# Fitting an antibody to a Pyrobaculum UPF0033 protein

Our target is a small UPF0033 domain-containing protein from Pyrobaculum. Its site combines a loop, the neighbouring helical surface and the N-terminus, mixing hydrophobic side chains with arginines.

Here is the target: MSEAVLDEVRRVYVLDLRGYVCPYPQLATVRAMRKLPKGSVLEVITDNPPSCENVPAVARREGGLVEGVYEVERGVWKIVIRV

And here is our starting antibody Fv: VH: QVQLQQPGTELVNPGASLKMSCKTSGYSEDYEGDHWVKQTPGQGLEWIGAIFTQIGYTSYSQKFKGKATLTTDTSSSTAYMQLSSLTSEDSAVYYCARVEDHAFAYWGQGTSVTVSS VL: QIVLTQSPSSLAVSVGEKVTLSCKSSQSLLVISVNKDALAWYQQKSGRSPKLLLHWASTRASGVPDRFTGSGSGTDFTLTISSVKAEDLAVYYCQQLFSLPFTFGGGTKLEIK

Predicted structure:
């Protein structure tokens, strides 16, 4: 399963989950949130429309703050989570 | 190392229900649900369903909806599958398995279920 | 749901021969963010649990001999045994782990002459 990678310039962690469908986006997001330091920013990239609802839901369940869901290109979304 | 322990053999009456266990020992960071698989003698492997406790989600193959019920007890590291309204068609070996890195890396030894007449 | 079709259903070969087993998927198993296919191969000897051979189509599990190789992508996958040993007598299954339900192929029975 994909792992979050630190973007040194932007100081955020990027988890690229394009091509994954249920159950993987939720599982990978929860796994990443549990590994990252509190206060980190995690950006989840998905091309799976249901993940735009399901990833925020599990992120909130894990105690994260969902700062937004943004379409960054056609059919690709970035979900911004503060851990 | 992850190990999955299942009871070996169950002989049950038609019409009864059976709840079988799968106890996990060992630790894995890549845990991706508790899965169950049916194999009839001389037949292939059939995925029954999985419970993904970390995200609160349970999924069943359409064939096993209403037949199988999956639960877990996280305090004892045990997954359960209940089969209802048993018939001779339910006689099979039932495996529990755990996914690691997109494969069923760990398998129980299987529970052989015989539904007697 | 994704259907996996394995061929042949059975075959018999002599020790030392090369064996090629096919698994074809009804849809692509490619996960684009990692450029890998979500397909696993298992070996099951009589009376035993399945044993993982390969995951991500071509990555050998720990302890699996080099004679087992996986290839293919998208919808067409192959398990190759470069020089069959007597101990390779088993049924071989493919499984997709791309999307639920995580379906298996029907299996290929390998017999040794």
């Amino acid at each position: 399963m994909s792992e979050a990678v630190l973007d040194e310039v932007r100081r955020v962690y990027v988890l690229d989950l394009r091509g994954y469908v249920c159950p993987y986006p939720q599982l990978a997001t929860v796994r990443a949130m549990r590994k990252l330091p509190k206060g980190s920013v995690l950006e989840v990239i998905t091309d799976n429309p249901p993940s735009c609802e399901n990833v925020p839901a599990v992120a909130r369940r894990e105690g994260g703050l969902v700062e937004g869901v943004y379409e960054v290109e056609r059919g690709v979304w970035k979900i911004v989570i503060r851990v | 190392q992850v190990q999955l322990q299942q009871p070996g053999t169950e002989l049950v009456n038609p019409g009864a229900s059976l709840k079988m266990s799968c106890k996990t020992s060992g630790y894995s960071e890549d845990y991706e649900g508790d899965h169950w698989v049916k194999q009839t003698p001389g037949q292939g492997l059939e995925w029954i369903g999985a419970i993904f406790t970390q995200i609160g989600y349970t999924s069943y193959s359409q064939k096993f909806k209403g037949k199988a019920t999956l639960t877990t007890d996280t305090s004892s590291s045990t997954a359960y599958m209940q089969l209802s309204s048993l018939t001779s068609e339910d006689s099979a070996v039932y495996y529990c398995a755990r996914v690691e890195d997109h494969a069923f890396a760990y398998w129980g030894q299987g529970t052989s279920v015989t539904v007697s007449s | 749901q994704i259907v996996l079709t394995q061929s042949p259903s059975s075959l018999a070969v002599s020790v030392g021969e090369k064996v090629t087993l096919s698994c074809k998927s009804s849809q692509s198993l490619l996960v684009i963010s990692v450029n890998k296919d979500a397909l696993a191969w298992y070996q099951q000897k009589s009376g035993r649990s399945p044993k993982l051979l390969l995951h991500w189509a071509s990555t050998r599990a720990s302890g699996v001999p080099d004679r087992f190789t996986g290839s293919g992508s998208g919808t067409d996958f192959t398990l190759t045994i470069s020089s069959v040993k007597a101990e390779d007598l088993a049924v071989y299954y493919c499984q997709q782990l791309f999307s639920l339900p995580f379906t298996f192929g029907g299996g290929t029975k390998l017999e040794i002459k």

I mark the binder's heavy and light chains with H: and L:, and leave target residues unprefixed. Numbering is sequential along each chain. Every structure and outcome I describe is computed, with no experiment to confirm it. Each round makes substitutions in the best design so far, which we call the baseline.

## Round 1

We begin with H:Y57→M, L:S33→W and L:L97→Y. H:Y57 rests on C22, L:S33 hydrogen-bonds to the backbone of D16 and R18, and the L:L97 backbone bonds to Y24. The sequence containing these substitutions is predicted to bind more loosely.

The C22 and Y24 contacts survive, but tryptophan merely leans on R18. The serine's lost hydrogen bonds are a likely cost, though we cannot separate the substitutions.

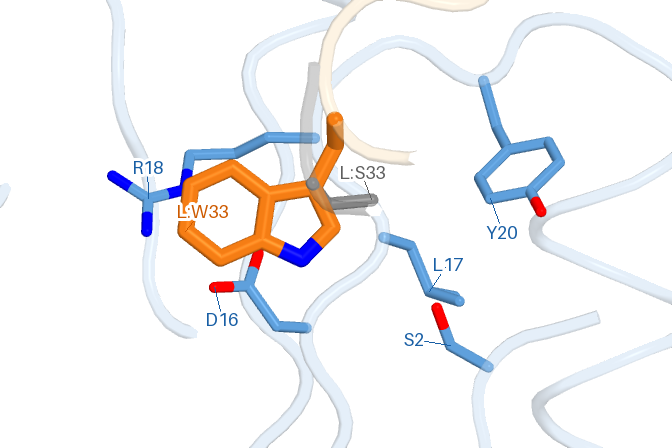
L:S33→W near D16 and R18, with the old side chain gray, the new one orange and target residues blue. Dashes in these pictures mark polar contacts in a single prediction; a bond that most other predictions lack is treated as absent in the text.

## Round 2

Next come H:F52→H, L:S99→T and L:F102→Y. H:F52 lies against P23 and L27, L:S99 grazes V21 and C22, and L:F102 meets Y24. In this binder, the combination sharply reduces predicted binding.

The variant cannot be placed reliably, so we have no new contacts to read. Perhaps making both phenylalanines more polar suits this hydrophobic patch poorly.

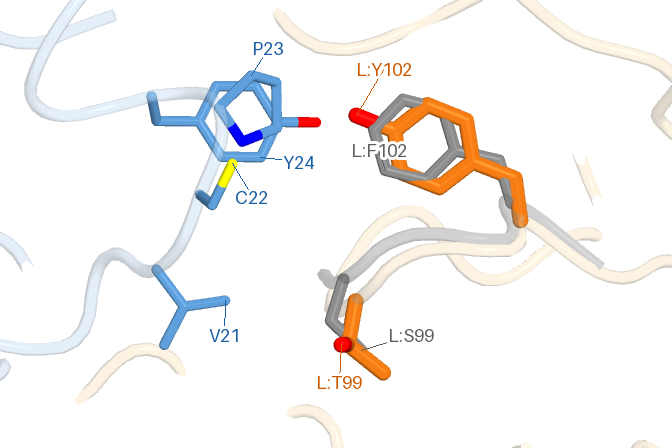
L:F102→Y and L:S99→T, overlaid on the baseline pose near V21, C22 and Y24.

## Round 3

Now take H:Q54→E, H:F104→M and L:L100→P. H:Q54, in CDR-H2, only brushes the helical surface, H:F104 has no lasting target contact, and L:L100 sits on P23. With these substitutions, the binder is expected to bind more tightly, and this becomes our baseline.

Glutamate lies against L27 and R31 and forms salt bridges with R31 and R34. Proline keeps the P23 contact, nearby L:F98 gains V21, and methionine makes no steady contact. Charge pairing may help, but no substitution is tested alone.

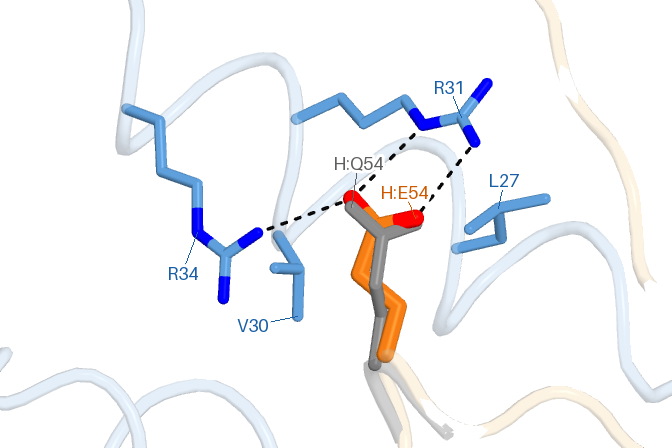
H:Q54→E beside L27, V30, R31 and R34.

## Round 4

Here we try H:E54→Q, L:P100→L and L:F102→L, replacing the salt-bridging glutamate and the residues on P23 and Y24. The sequence containing them is predicted to bind about as tightly, so the baseline stays.

Glutamine keeps L27 but loses the bridges, L:L100 covers P23, and L:L102 scarcely reaches Y24. Meanwhile H:D30 pairs with R31, possibly compensating. So we should hesitate to credit the previous gain to glutamate's charge.

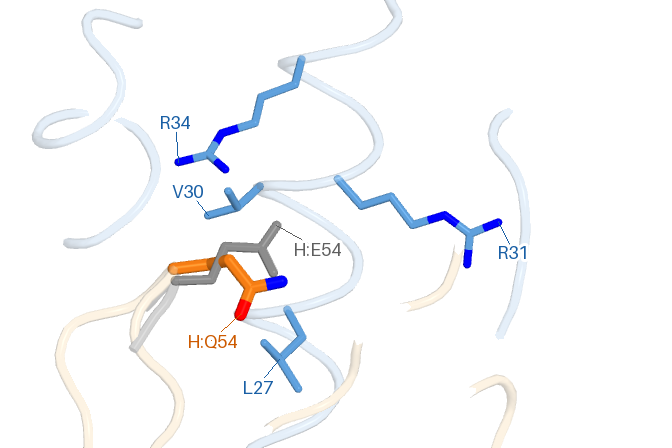
H:E54→Q beside L27, R31 and R34.

## Round 5

Consider H:E29→L, H:I55→L and L:V34→I. The H:E29 backbone bonds to R31, and L:V34 skims S2 and Y20. H:I55 nestles against Q26, L27 and V30, its backbone bonding to R61. In this binder, the set reduces predicted binding.

H:L29 loses its target contact, H:L55 keeps everything except V30, and L:I34 remains peripheral. Isoleucine's branching may fit the helix better, although the lost R31 bond could also matter.

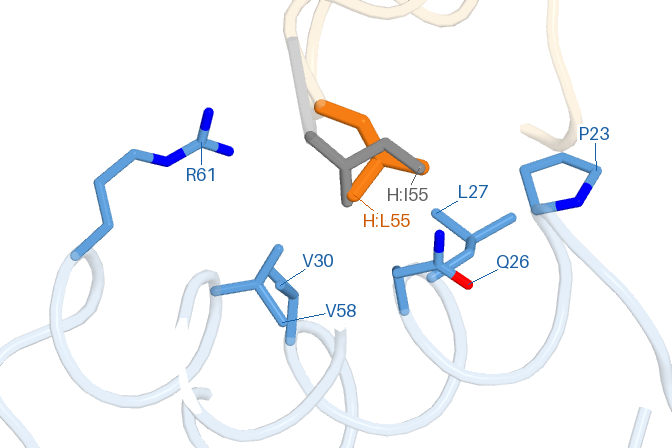
H:I55→L among Q26, L27, V30 and R61.

## Round 6

We pair H:Y31→W with L:S33→E. The tyrosine bonds to R31 through its backbone, while the serine holds the backbone of D16 and R18. With this pair, the binder is expected to bind less tightly.

Tryptophan preserves the R31 bond. Glutamate finds a hydrogen bond to S2, but gives up serine's side-chain bonds and puts negative charge beside D16, probably an unfavorable exchange.

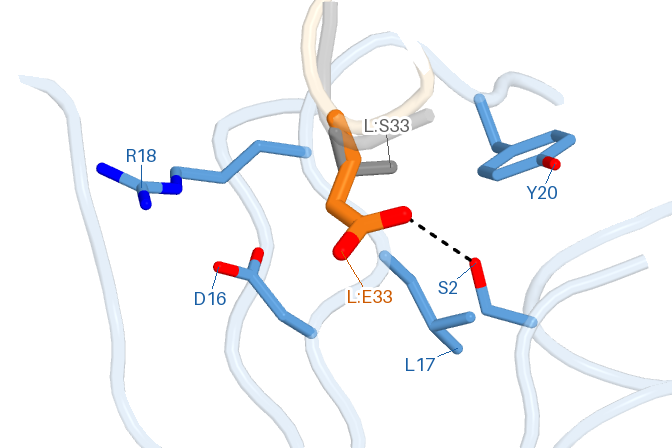
L:S33→E near S2, D16 and R18.

## Round 7

Both H:F52→P and H:E54→D fall in CDR-H2, where phenylalanine covers P23 and glutamate bridges to R31 and R34. The sequence containing them is predicted to bind far more loosely.

No dependable arrangement emerges, so contacts cannot explain this. Proline removes an aromatic ring and may distort the loop, while aspartate shortens the acid's reach.

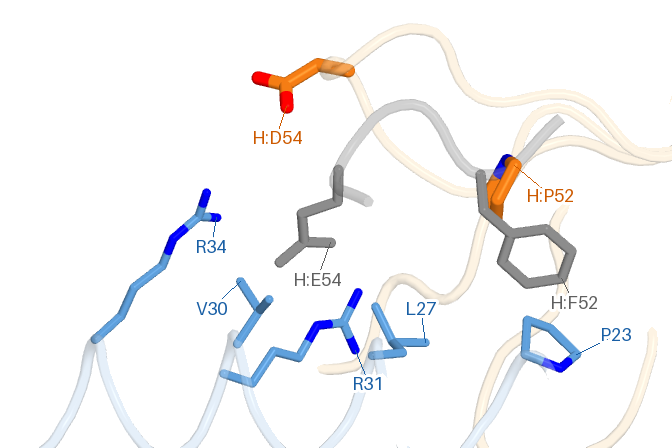
H:E54→D and H:F52→P, overlaid on the baseline pose near P23, R31 and R34.

## Round 8

In the same loop, H:E54→W and H:Y57→F replace the arginines' partner and the ring over C22 and P23. In this binder, the pair leaves predicted binding essentially unaltered, and we keep the baseline.

Tryptophan lies against R34, H:D30 picks up R31, and phenylalanine retains tyrosine's contacts. Apparently neither the acid at H:54 nor the hydroxyl at H:57 is essential.

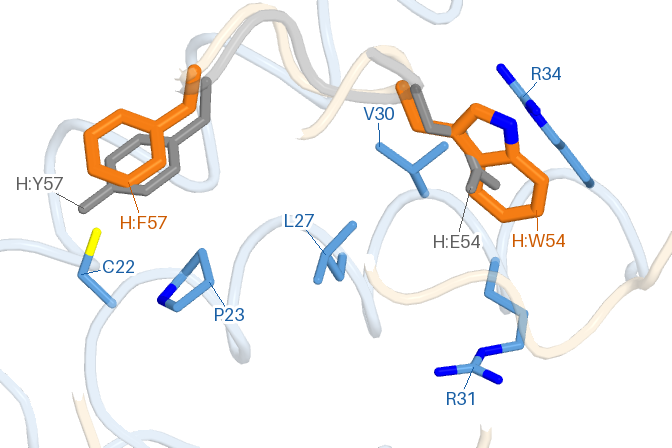
H:E54→W and H:Y57→F with C22, P23, R31 and R34.

## Round 9

Now we combine H:Y31→W and H:I55→Q. The old residues bond through their backbones to R31 and R61 respectively, and isoleucine also touches Q26, L27 and V30. With these substitutions, the binder is expected to bind much less tightly.

Glutamine loses Q26 and R61, and tryptophan hardly reaches R31. The same tryptophan accompanies a smaller loss in round 6, so I suspect the polar amide fits isoleucine's largely hydrophobic seat poorly.

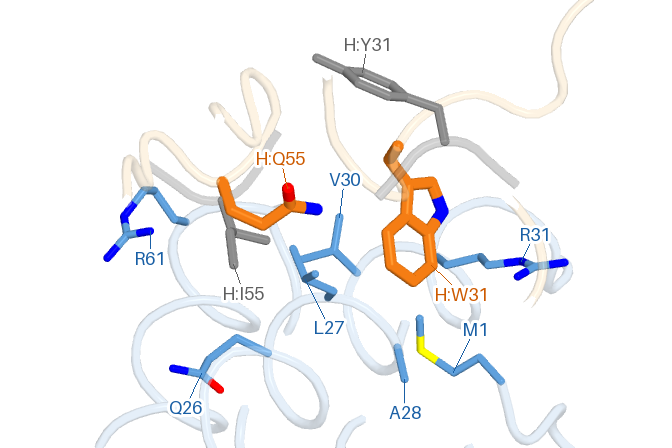
H:I55→Q and H:Y31→W near Q26, L27, R31 and R61.

## Round 10

Next are H:Y57→V, H:H102→M and L:F102→M. The tyrosine covers C22 and P23, and the other two flank Y24. The sequence containing these substitutions is predicted to bind with roughly unchanged tightness, and we leave it aside.

Valine loses touch with the target, but both methionines meet Y24, and H:M102 adds Y20. H:D30 pairs with R31 and K35. Flexible hydrophobic chains seem acceptable around Y24, though gains may be masking losses.

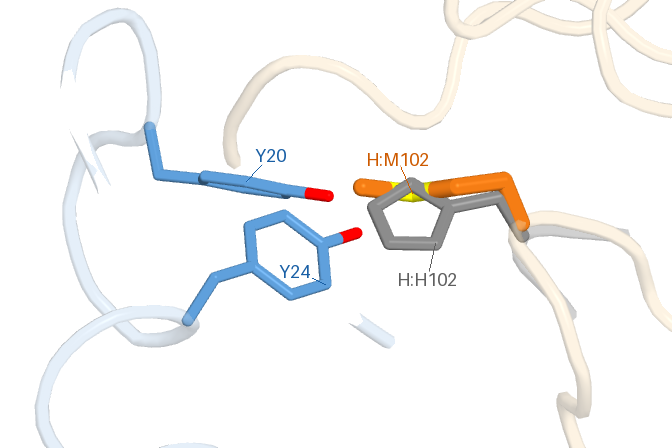
H:H102→M beside Y20 and Y24.

## Round 11

We try H:Y57→M with L:S33→D, changing the ring on C22 and P23 and the serine bonded to D16 and R18. In this binder, the pair reduces predicted binding.

Methionine keeps both contacts. Aspartate, like glutamate earlier, bonds to S2 but loses serine's side-chain bonds and approaches D16. Repulsion is again plausible, though H:I55 also loses its bond to R61.

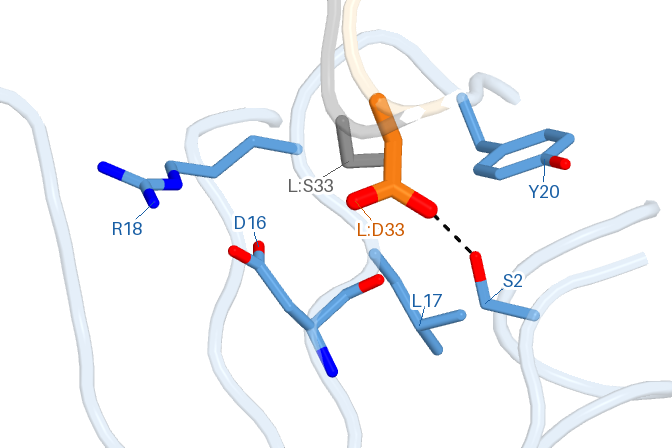
L:S33→D near S2, D16 and R18.

## Round 12

Take H:E29→Y, H:I55→Q and L:S33→A. The old residues engage R31, the helix around L27, and the backbone of D16 and R18, respectively. With all three, the binder is expected to bind far less tightly.

Tyrosine makes no lasting contact, glutamine retains only L27, and H:E54 loses its bridge to R31. Alanine fits and keeps the backbone bond to R18, but has no hydroxyl to offer. Several losses probably add up.

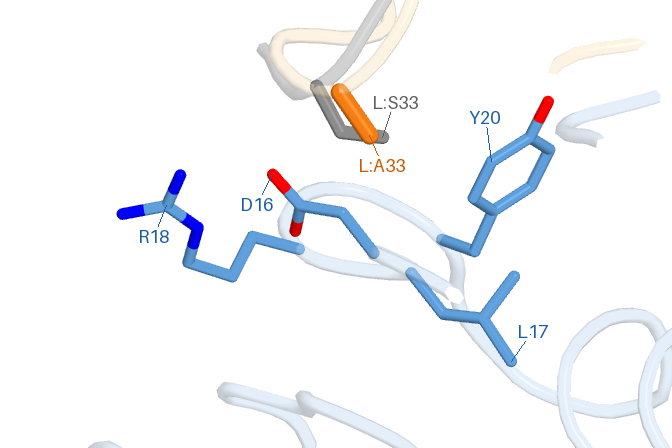
L:S33→A among D16, L17, R18 and Y20.

## Round 13

Now come H:E54→L and L:L30→F. The glutamate touches L27 and bridges to R31 and R34, while L:L30, in CDR-L1, has no steady partner on the target. The sequence containing this pair is predicted to bind more tightly, and becomes the baseline.

Leucine spreads across L27, V30, R31 and R34, while H:D30 and H:E32 take over pairing with R31. H:D101 bonds to the M1 backbone. Leucine plausibly suits the helix because arginine stems offer hydrophobic surface too. Phenylalanine only grazes G19, but we cannot exclude its contribution.

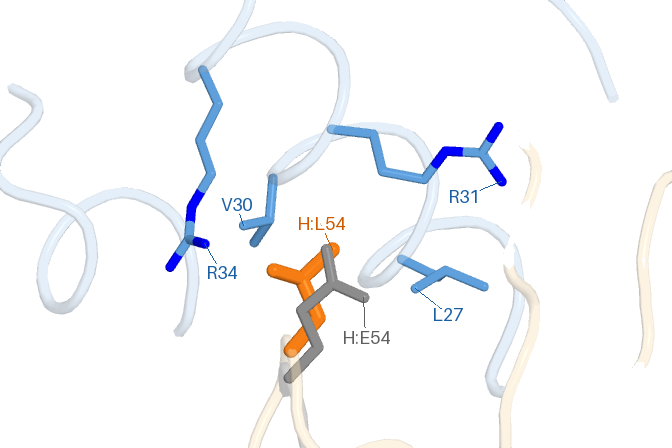
H:E54→L beside L27, V30, R31 and R34.

## Round 14

From here we try H:E32→L, L:I32→L and L:V34→E. H:E32 touches M1 and L27 and pairs with R31, L:I32 rests on R18, and L:V34 meets S2 and Y20. In this binder, the set makes little difference to predicted binding, so the baseline holds.

Both leucines preserve the packing, and L:E34 hydrogen-bonds to S2 and Y20. Those bonds may offset losing the R31 bridge and H:D101's bond to M1.

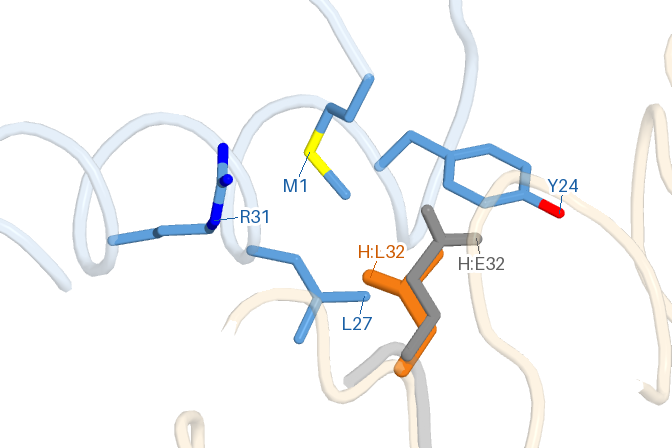
H:E32→L near M1, L27 and R31.

## Round 15

L:I32→L returns, now with L:S99→E. The isoleucine lies against R18, and the serine just brushes V21. With this pair, the binder is expected to bind about as tightly, and we carry neither forward.

Each newcomer keeps its predecessor's contact, suggesting some tolerance at these positions. H:E32 loses its R31 bridge, again without evident cost.

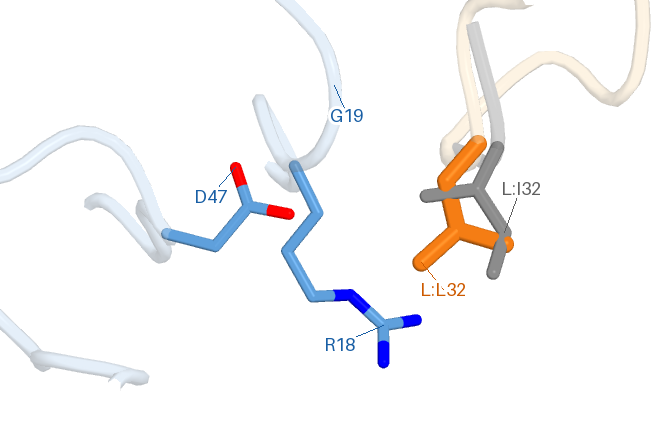
L:I32→L near R18, G19 and D47.

## Round 16

Within CDR-L3, we make L:S99→L and L:F102→I. Serine sits at the edge of V21, and phenylalanine presses against Y24. The sequence containing these substitutions is predicted to bind more loosely.

Leucine gains packing against V21, but isoleucine scarcely meets Y24, and L:L97 loses its backbone bond to that tyrosine. Round 4 tolerates reduced Y24 packing, so the lost bond may matter more.

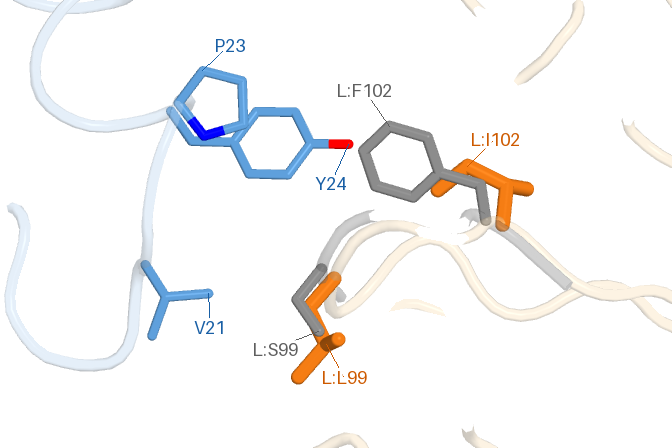
L:F102→I and L:S99→L with V21, P23 and Y24.

## Round 17

H:H102→F and L:F102→K both replace rings that touch Y24. In this binder, the pair reduces predicted binding.

Phenylalanine reaches M1, Y20 and Y24, and lysine both touches and hydrogen-bonds to Y24. Yet L:L97's bond disappears again, as does L:W56's contact with Y20. Placing a charge in this aromatic neighbourhood may cost more than the new contacts return.

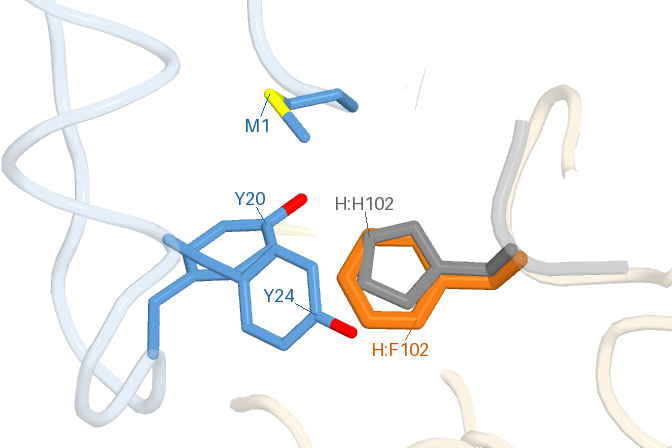
H:H102→F beside M1, Y20 and Y24.

## Round 18

We turn to H:E32→W and H:I55→G. Glutamate contacts M1, L27 and R31, while isoleucine engages Q26, L27, V30 and R61. With these substitutions, the binder is expected to bind much less tightly.

Tryptophan covers M1, Y24 and L27 but forfeits the salt bridge. Glycine makes no steady contact, and neighbouring H:L54 loses both arginines. Removing the isoleucine side chain probably loosens CDR-H2 more broadly.

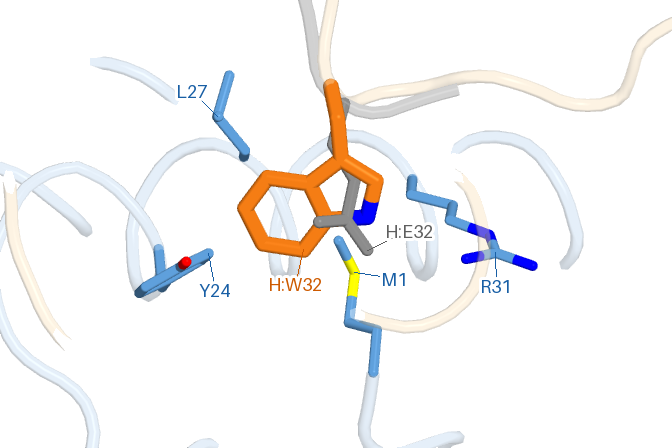
H:E32→W near M1, Y24, L27 and R31.

## What this target wants

Our best design comes from round 13 and is predicted to bind far more tightly than the start. It carries H:Q54→L, H:F104→M, L:L30→F and L:L100→P.

Here is its sequence: VH: QVQLQQPGTELVNPGASLKMSCKTSGYSEDYEGDHWVKQTPGQGLEWIGAIFTLIGYTSYSQKFKGKATLTTDTSSSTAYMQLSSLTSEDSAVYYCARVEDHAMAYWGQGTSVTVSS VL: QIVLTQSPSSLAVSVGEKVTLSCKSSQSLFVISVNKDALAWYQQKSGRSPKLLLHWASTRASGVPDRFTGSGSGTDFTLTISSVKAEDLAVYYCQQLFSPPFTFGGGTKLEIK

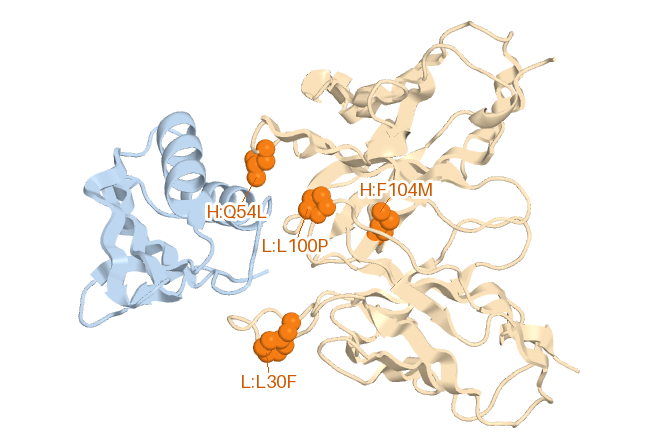
The whole final complex, with the target pale blue, the binder pale orange and side chains that differ from the start as orange spheres.

Because substitutions always arrive together, our lessons remain inferences. The predictions favor a hydrophobic CDR-H2: phenylalanine at H:52 over P23, leucine at H:54 along the helix, and isoleucine at H:55 against Q26, L27 and V30. Nearby acids, such as H:D30, can pair with R31.

On the light chain, they favor a small hydrogen-bonding serine at L:33 and an uncharged, hydrophobic side chain at L:102, with the L:L97 backbone bond to Y24 intact. Phenylalanine, methionine and leucine all appear acceptable at L:102, whereas isoleucine accompanies a loss. H:57 and L:32 seem more forgiving.

They disfavor acids beside D16, lysine against Y24, and polar or loop-altering replacements at H:52 and H:55. Above all, they favor keeping H:F52, H:I55 and L:S33, since every variant that replaces one of them is predicted to bind more weakly.